# Shaping a minibinder against a MarR family regulator

A lone tryptophan sits among the helices of the target, a DNA-binding MarR family transcriptional regulator from Paraburkholderia. Its broad ring forms part of the site for a minibinder of 90 residues. All structures and effects described here are predictions from a model, and none has been checked by experiment.

Target sequence: MHQIAVRTDQLADAKTLGQTYLLALRGMKNLGKRLEDAFRPTGLSVLQFCIMTMLLDDSAPTVKDIATACQLEMSRVSDQVSLLARGRLIATSAPPEDRRIRRVALTEIGLNSVLQALVSWQALDVELANIFSEGAFCELAAQSSPASVRRYAGNSDRSHA

Starting binder: MKKKKLTKEELRKKFKNIAKQADELIKYAKETGGGDEETIKILENFRKYAENMAEVIDYLDADEAEEQIIHLQAIYILKKKEIEAKVKKQ

Folding the sequences together gives this model.
């Protein structure tokens, strides 16, 4: 039979991992739903909105520039650019010296759409503090089991906190 | 037709990169005055959330985790633009 100290360490690690999993799972559901609800009236996905905000400064970035900034594969960004172009929210162009380069700019319709969607972003931004804070975790704990991070941590040997 | 699906290790690395980006943005905001206390707290919690995602990635659905990467990266880019704009107005 293993020592009680070894079993106690395994239980503490399991509780810590379980709490981290609950934070991650609830954050995924909460953030995804809040973002989708906020942007649904705009007709834009979160990624489409983000791409379009990159176009506000008239830099006419390439698809490669956008993909680098988003840390996404070019194919993922290219698909979104194609969808936005079909919706006439952006226009693409190719310089004469290299037709494989696709520069992206907002159309007038696209500019109006992204400016309206900024209102939804500003409203959501107020909620980000709750989503990413320990307070958002406390709200989830009130709806479910008593898995409060502070109560769990408060039973351990803490010097000062 | 080529569909690339990210492995859990690739997803873990992306969440760690997001956390690193947030840490760098926090330092930038503090050094330049471009972020107030509320903004810095949001970014610190954002970083911790990304770290939590990386820690438990093996237990998460890969498609849902990839969607979260898109969401977090978009939020980071938007917050970075806000902070940079405030710095330019100084």
């Amino acid at each position: 039979m293993h020592q009680i100290a070894v079993r106690t360490d395994q239980l503490a690690d399991a509780k810590t991992l379980g709490q981290t999993y609950l934070l991650a799972l609830r954050g995924m559901k909460n953030l995804g739903k809040r973002l989708e609800d906020a942007f649904r009236p705009t007709g834009l996905s979160v990624l489409q909105f983000c791409i379009m905000t990159m176009l506000l400064d008239d830099s006419a970035p390439t698809v490669k520039d956008i993909a680098t900034a988003c840390q996404l594969e070019m194919s993922r960004v290219s698909d979104q650019v194609s969808l936005l172009a079909r919706g006439r929210l952006i226009a693409t162009s190719a310089p004469p010296e290299d037709r494989r380069i696709r520069r992206v700019a907002l159309t007038e319709i696209g500019l109006n759409s992204v400016l309206q969607a900024l209102v939804s972003w500003q409203a959501l931004d107020v909620e980000l503090a709750n989503i990413f804070s320990e307070g958002a975790f406390c709200e989830l704990a009130a709806q479910s089991s008593p898995a409060s991070v502070r109560r769990y941590a408060g039973n351990s040997d803490r010097s000062h906190a | 037709m080529k569909k690339k699906k990210l492995t859990k290790e690739e997803l873990r690395k992306k969440f760690k990169n997001i956390a690193k980006q947030a840490d760098e943005l926090i330092k930038y905001a503090k050094e330049t005055g471009g972020g107030d206390e509320e903004t810095i707290k949001i970014l610190e919690n954002f970083r911790k959330y990304a770290e939590n995602m990386a820690e438990v990635i093996d237990y998460l659905d890969a498609d849902e985790a990839e969607e979260q990467i898109i969401h977090l990266q978009a939020i980071y880019i938007l917050k970075k633009k806000e902070i940079e704009a405030k710095v330019k107005k100084q």

Each design is built from, and compared with, the best binder so far, called the reference.

## The binder's loop and neighboring helices

The pair p.Leu60Phe + p.Leu78Arg is predicted to diminish binding sharply. In the reference, the binder's loop residue Leu60 rests on target Tyr21 and Met28, while Leu78 in helix 3 meets target Phe49, Thr53 and Trp121. The variant cannot be placed reliably. Burying a charge beside aromatic rings is a plausible cause, though neither change is tested alone.

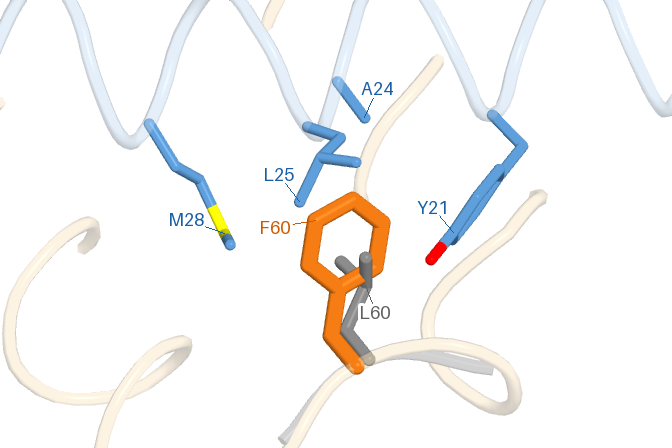
The p.Leu60Phe change overlaid on the reference pose, with the old side chain gray, the new one orange, and target Tyr21, Ala24, Leu25 and Met28 blue. Each close-up shows one of several predicted models, with close polar atoms joined by dashes; the text goes by what most predictions agree on, which may be fewer bonds.

Combining p.Phe46His + p.Glu64Lys is expected to hurt badly. Phe46 in binder helix 2 originally touches target Phe132, and Glu64 in helix 3 lies against target Met28. One change adds polarity and the other reverses a charge, but without a dependable model of the complex, the cause stays open.

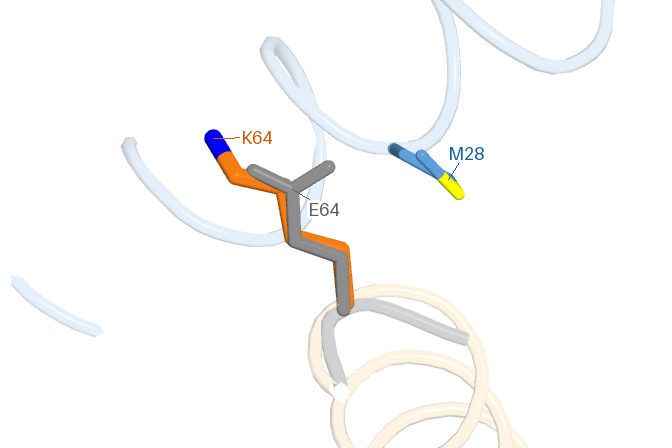
The p.Glu64Lys change beside target Met28, overlaid on the reference pose.

With p.Leu72Phe + p.Ile77Lys, the design is expected to have reduced affinity. Binder position 72 loses its hold on target Phe132. Binder Ile77 covers target Cys50, Met54 and Cys70, whereas lysine keeps only Met54, suggesting that this sulfur-rich, nonpolar patch suits a charge poorly. Nearby, binder Gln73 loses its hydrogen bond to the backbone of target Ala69.

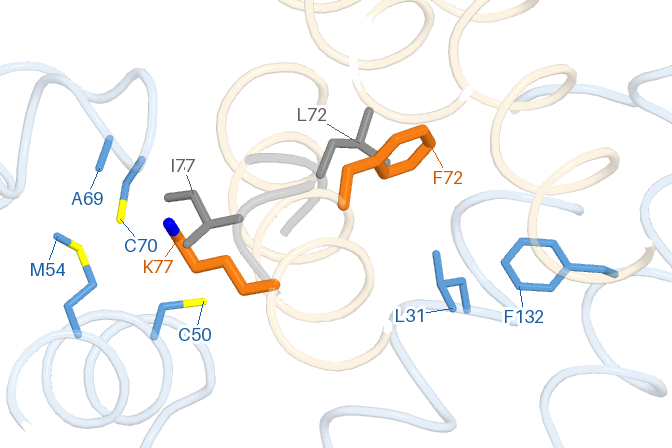
The changes p.Leu72Phe + p.Ile77Lys with target Cys50, Met54, Cys70 and Phe132.

The design p.Gln21Val + p.Leu60Lys is predicted to be tolerated, with no clear gain. Valine in binder helix 1 cannot reproduce glutamine's hydrogen bond to target Gln71, and the loop lysine lets go of target Tyr21 and Met28. These contacts appear dispensable, and the starting binder remains the reference.

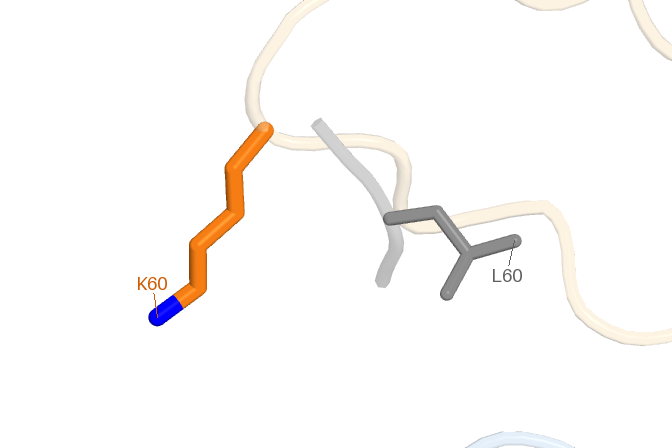
The p.Leu60Lys change, with the reference overlaid on the new pose and no target residue near enough to draw.

## Around target Met28 and Gln71

Introducing p.Glu64Tyr + p.Gln73Pro is predicted to be damaging. Tyrosine preserves the contact with target Met28. Binder Gln73, however, lies against target Cys70 and Gln71 and bonds to the Ala69 backbone, while proline only grazes Cys70. Proline also lacks a backbone hydrogen bond donor and may distort helix 3, which would fit binder Ile75 losing contact with target Trp121.

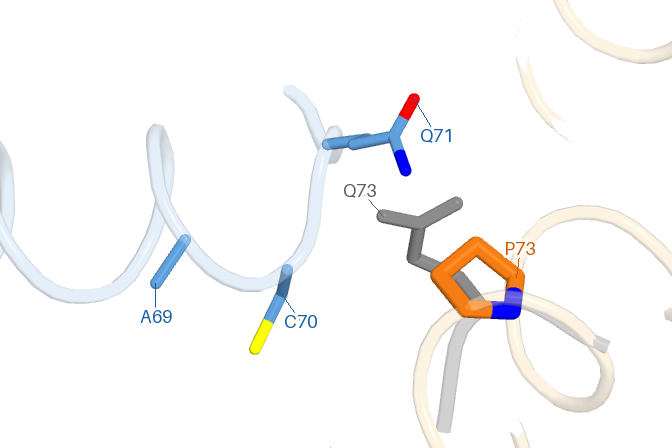
The p.Gln73Pro change near target Ala69, Cys70 and Gln71.

Together, p.Lys4Gly + p.Tyr49Arg are expected to reduce affinity greatly. Binder Lys4, in a loop, merely brushes target Glu73. Tyr49 in binder helix 2 does more, fitting against target Gly27 and Phe132 and hydrogen bonding to the Met28 backbone. No trustworthy pose emerges for the variant, so the loss of this dual role is only the likelier explanation.

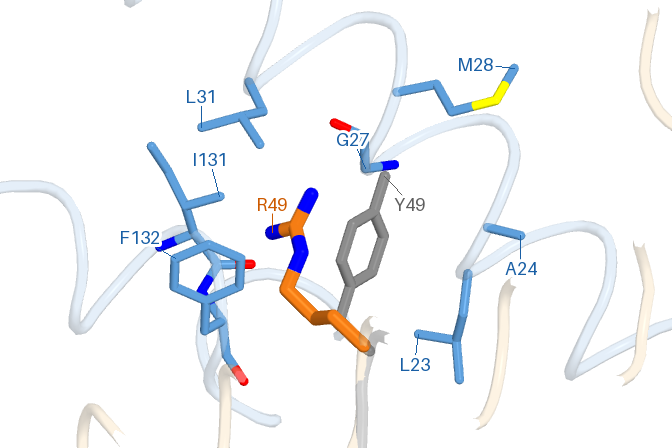
The p.Tyr49Arg change overlaid on the reference pose, near target Gly27, Met28 and Phe132.

Predicted binding holds steady with p.Asn45Asp + p.His71Phe. Aspartate in binder helix 2 touches target Phe132 and Ser133 but lacks asparagine's hydrogen bond to the Phe132 backbone. In helix 3, phenylalanine keeps histidine's contact with target Leu35 and adds Leu31, Gly32 and Val46. Gain and loss may cancel, and neither change is kept.

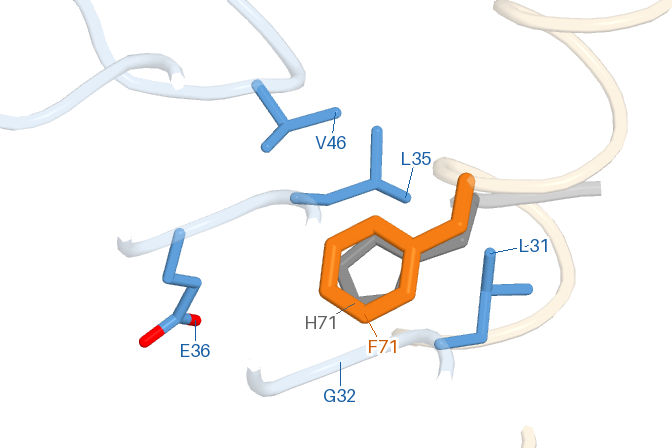
The p.His71Phe change among target Leu31, Gly32, Leu35 and Val46.

The combination p.Ile70Arg + p.Gln73Tyr is expected neither to help nor to hurt. Binder Ile70 contacts target Leu47 and Leu72; arginine keeps the latter but approaches the like charge of target Arg76. Tyrosine stays against target Cys70 and Gln71, hydrogen bonding to Gln71 instead of Ala69. This stretch of helix 3 seems to accommodate larger polar residues, but the reference stands.

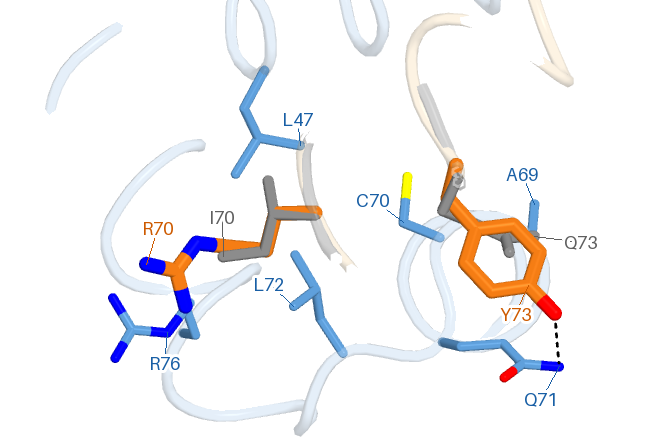
The changes p.Ile70Arg + p.Gln73Tyr with target Leu47, Cys70, Gln71, Leu72 and Arg76.

## The flanks of the interface

Making p.Phe46Glu + p.Glu82Tyr is predicted to be tolerated, without displacing the reference. Glutamate scarcely reaches target Phe132, so a ring at binder position 46 appears optional. Near the end of helix 3, tyrosine gives up a hydrogen bond to target Trp121 but removes a negative charge near target Asp125, perhaps an even trade.

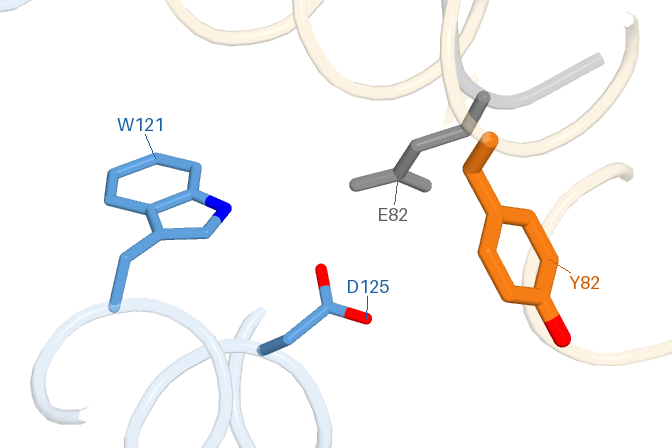
The p.Glu82Tyr change beside target Trp121 and Asp125.

Little difference in affinity is expected from p.Asn52His + p.Glu64Arg, and neither is retained. Histidine in binder helix 2 touches target Thr20 just as asparagine does. Arginine only skims target Met28 and Lys29, suggesting that binder position 64 needs neither a negative charge nor close packing.

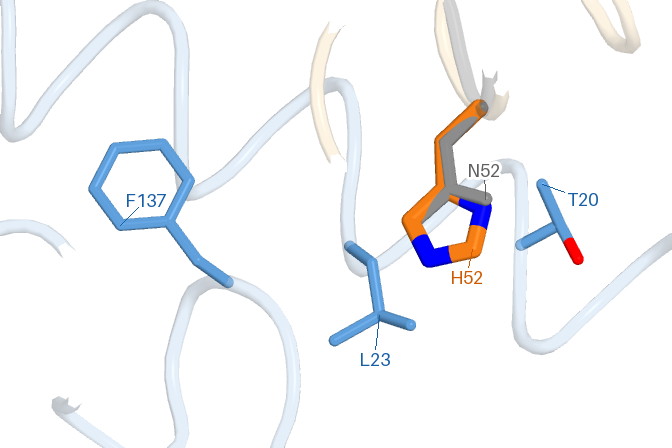
The p.Asn52His change near target Thr20, Leu23 and Phe137.

## The target's cysteines and their surroundings

The changes p.Tyr59Phe + p.Ile77Leu are predicted to be neutral and are left behind. Phenylalanine still meets target Leu17 and Tyr21, so the hydroxyl at binder position 59 seems unnecessary. Leucine sits more loosely than isoleucine by target Cys50 and Met54, but remaining nonpolar may be enough.

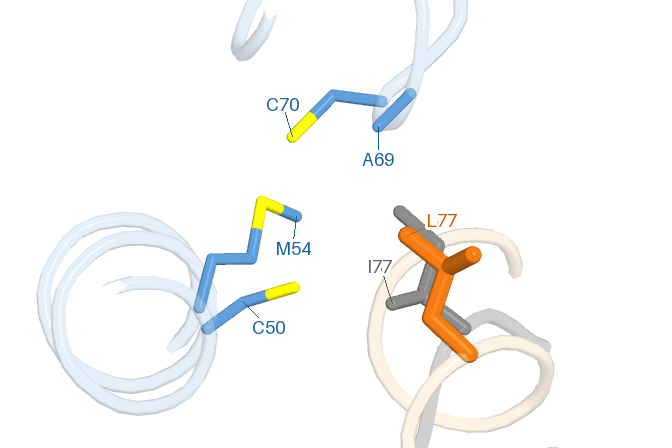
The p.Ile77Leu change facing target Cys50, Met54, Ala69 and Cys70.

The design p.Phe46Asp + p.Ile77Glu is predicted to be severely damaging. Acids replace the binder's hydrophobic contacts with target Phe132 and the Cys50, Met54 and Cys70 patch, and no reliable complex results. Since position 46 accepts glutamate, while both designs with a charge at 77 suffer, suspicion falls on binder Glu77. Aspartate, a poor helix former, could also contribute.

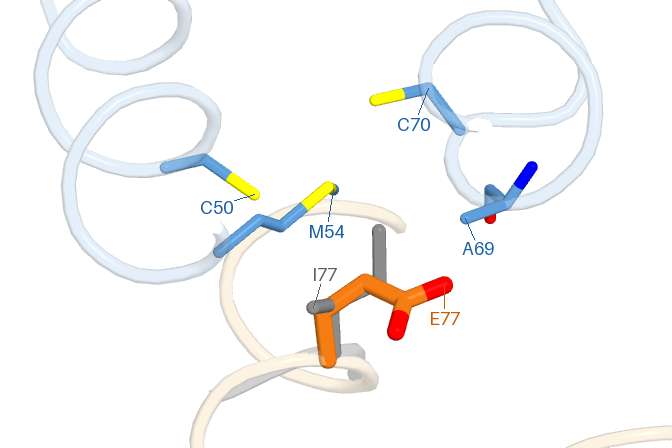
The p.Ile77Glu change overlaid on the reference pose, by target Cys50, Met54 and Cys70.

The pair p.Ile42Leu + p.Gln73Asn is predicted to boost binding. Leucine in binder helix 2 preserves contacts with target Leu128 and Ala129. Asparagine, shorter than glutamine, exchanges the bond to target Ala69 for hydrogen bonds to the Cys70 backbone and Gln71. Binder Glu67 also gains a salt bridge with target Arg76. A better polar fit may be responsible, although the two changes are not separated. Both enter the new reference.

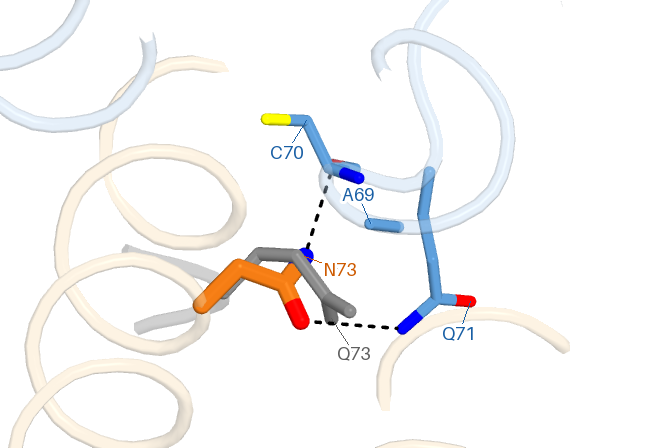
The p.Gln73Asn change beside target Ala69, Cys70 and Gln71.

## Along binder helices 2 and 3

Adding p.Val56Phe + p.Lys81Val is expected to hurt. Binder Val56 nestles against target Thr20 and Tyr21, whereas phenylalanine touches only Thr20. Its bulk may displace helix 2, since binder Tyr49 loses its contact with target Gly27 and its bond to the Met28 backbone. Binder position 81 gives up only glancing contacts with target Thr53 and Met54. Neither change is kept.

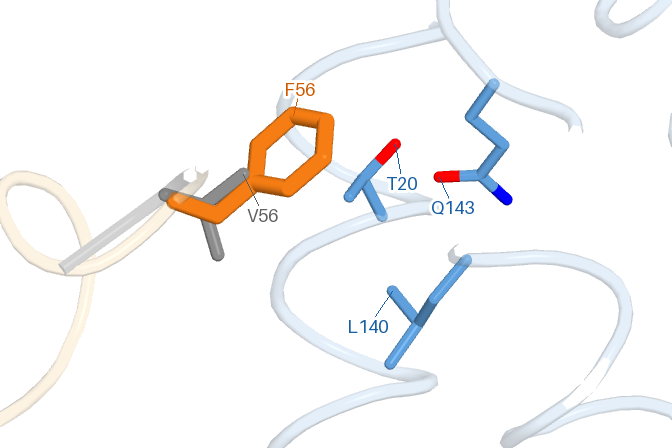
The p.Val56Phe change with target Thr20, Leu140 and Gln143, the reference overlaid on the new pose.

Adding p.Lys3Arg + p.Ala74Met is expected to enhance affinity. Binder Ala74 reaches only target Cys50, while the long, flexible methionine also meets Phe39, Val46, Phe49 and Trp121. In the binder's opening loop, arginine leans on target Arg76 despite their like charges, where lysine has no lasting contact. Filling a hydrophobic pocket is the more plausible benefit, but the result belongs to the pair, and both are carried forward.

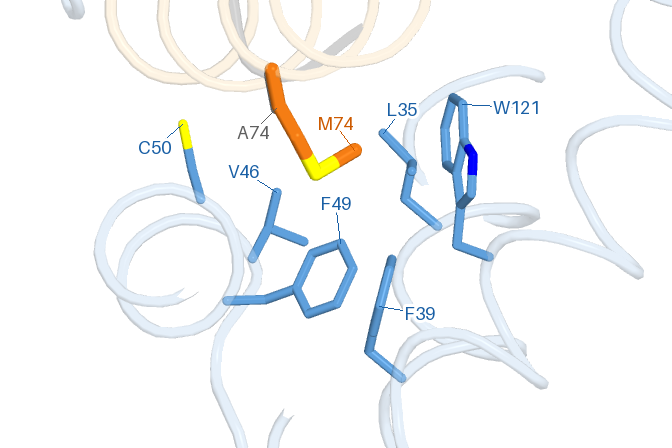
The p.Ala74Met change among target Phe39, Val46, Phe49, Cys50 and Trp121.

## The whole interface

The best design overall carries p.Lys3Arg + p.Ile42Leu + p.Gln73Asn + p.Ala74Met and is predicted to bind better than the starting binder.

Final binder: MKRKKLTKEELRKKFKNIAKQADELIKYAKETGGGDEETIKLLENFRKYAENMAEVIDYLDADEAEEQIIHLNMIYILKKKEIEAKVKKQ

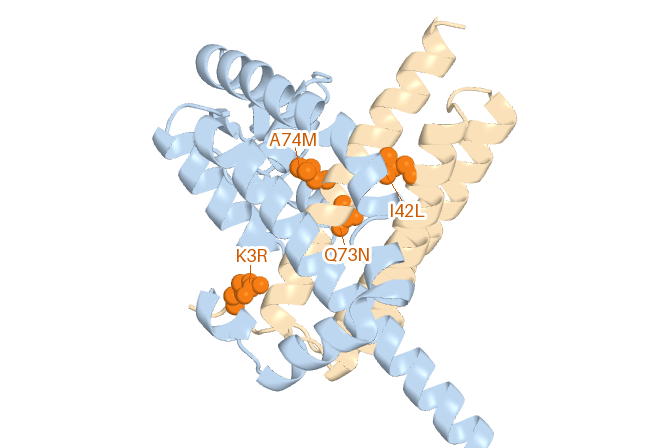
The final complex, with the target pale blue, the binder pale orange and the changed side chains as orange spheres.

The predictions favor a hydrophobic face on binder helix 3, with Met74, Ile75 and Leu78 around target Trp121 and an aliphatic residue at 77. Beside that face, they favor a hydrogen bonding side chain at binder position 73, with asparagine in the best design, and salt bridges from binder Glu66 and Glu67 to target Arg76 and from binder Lys79 to target Asp125. On helix 2, they support keeping Tyr49, an aliphatic residue at 42 and a compact one at 56.

Binder positions 21, 46, 52, 60, 64 and 82 each accept at least one quite different side chain. Although every result comes from paired changes, the predictions argue against charges at binder positions 77 and 78, proline at 73, arginine at 49 and a bulky ring at 56.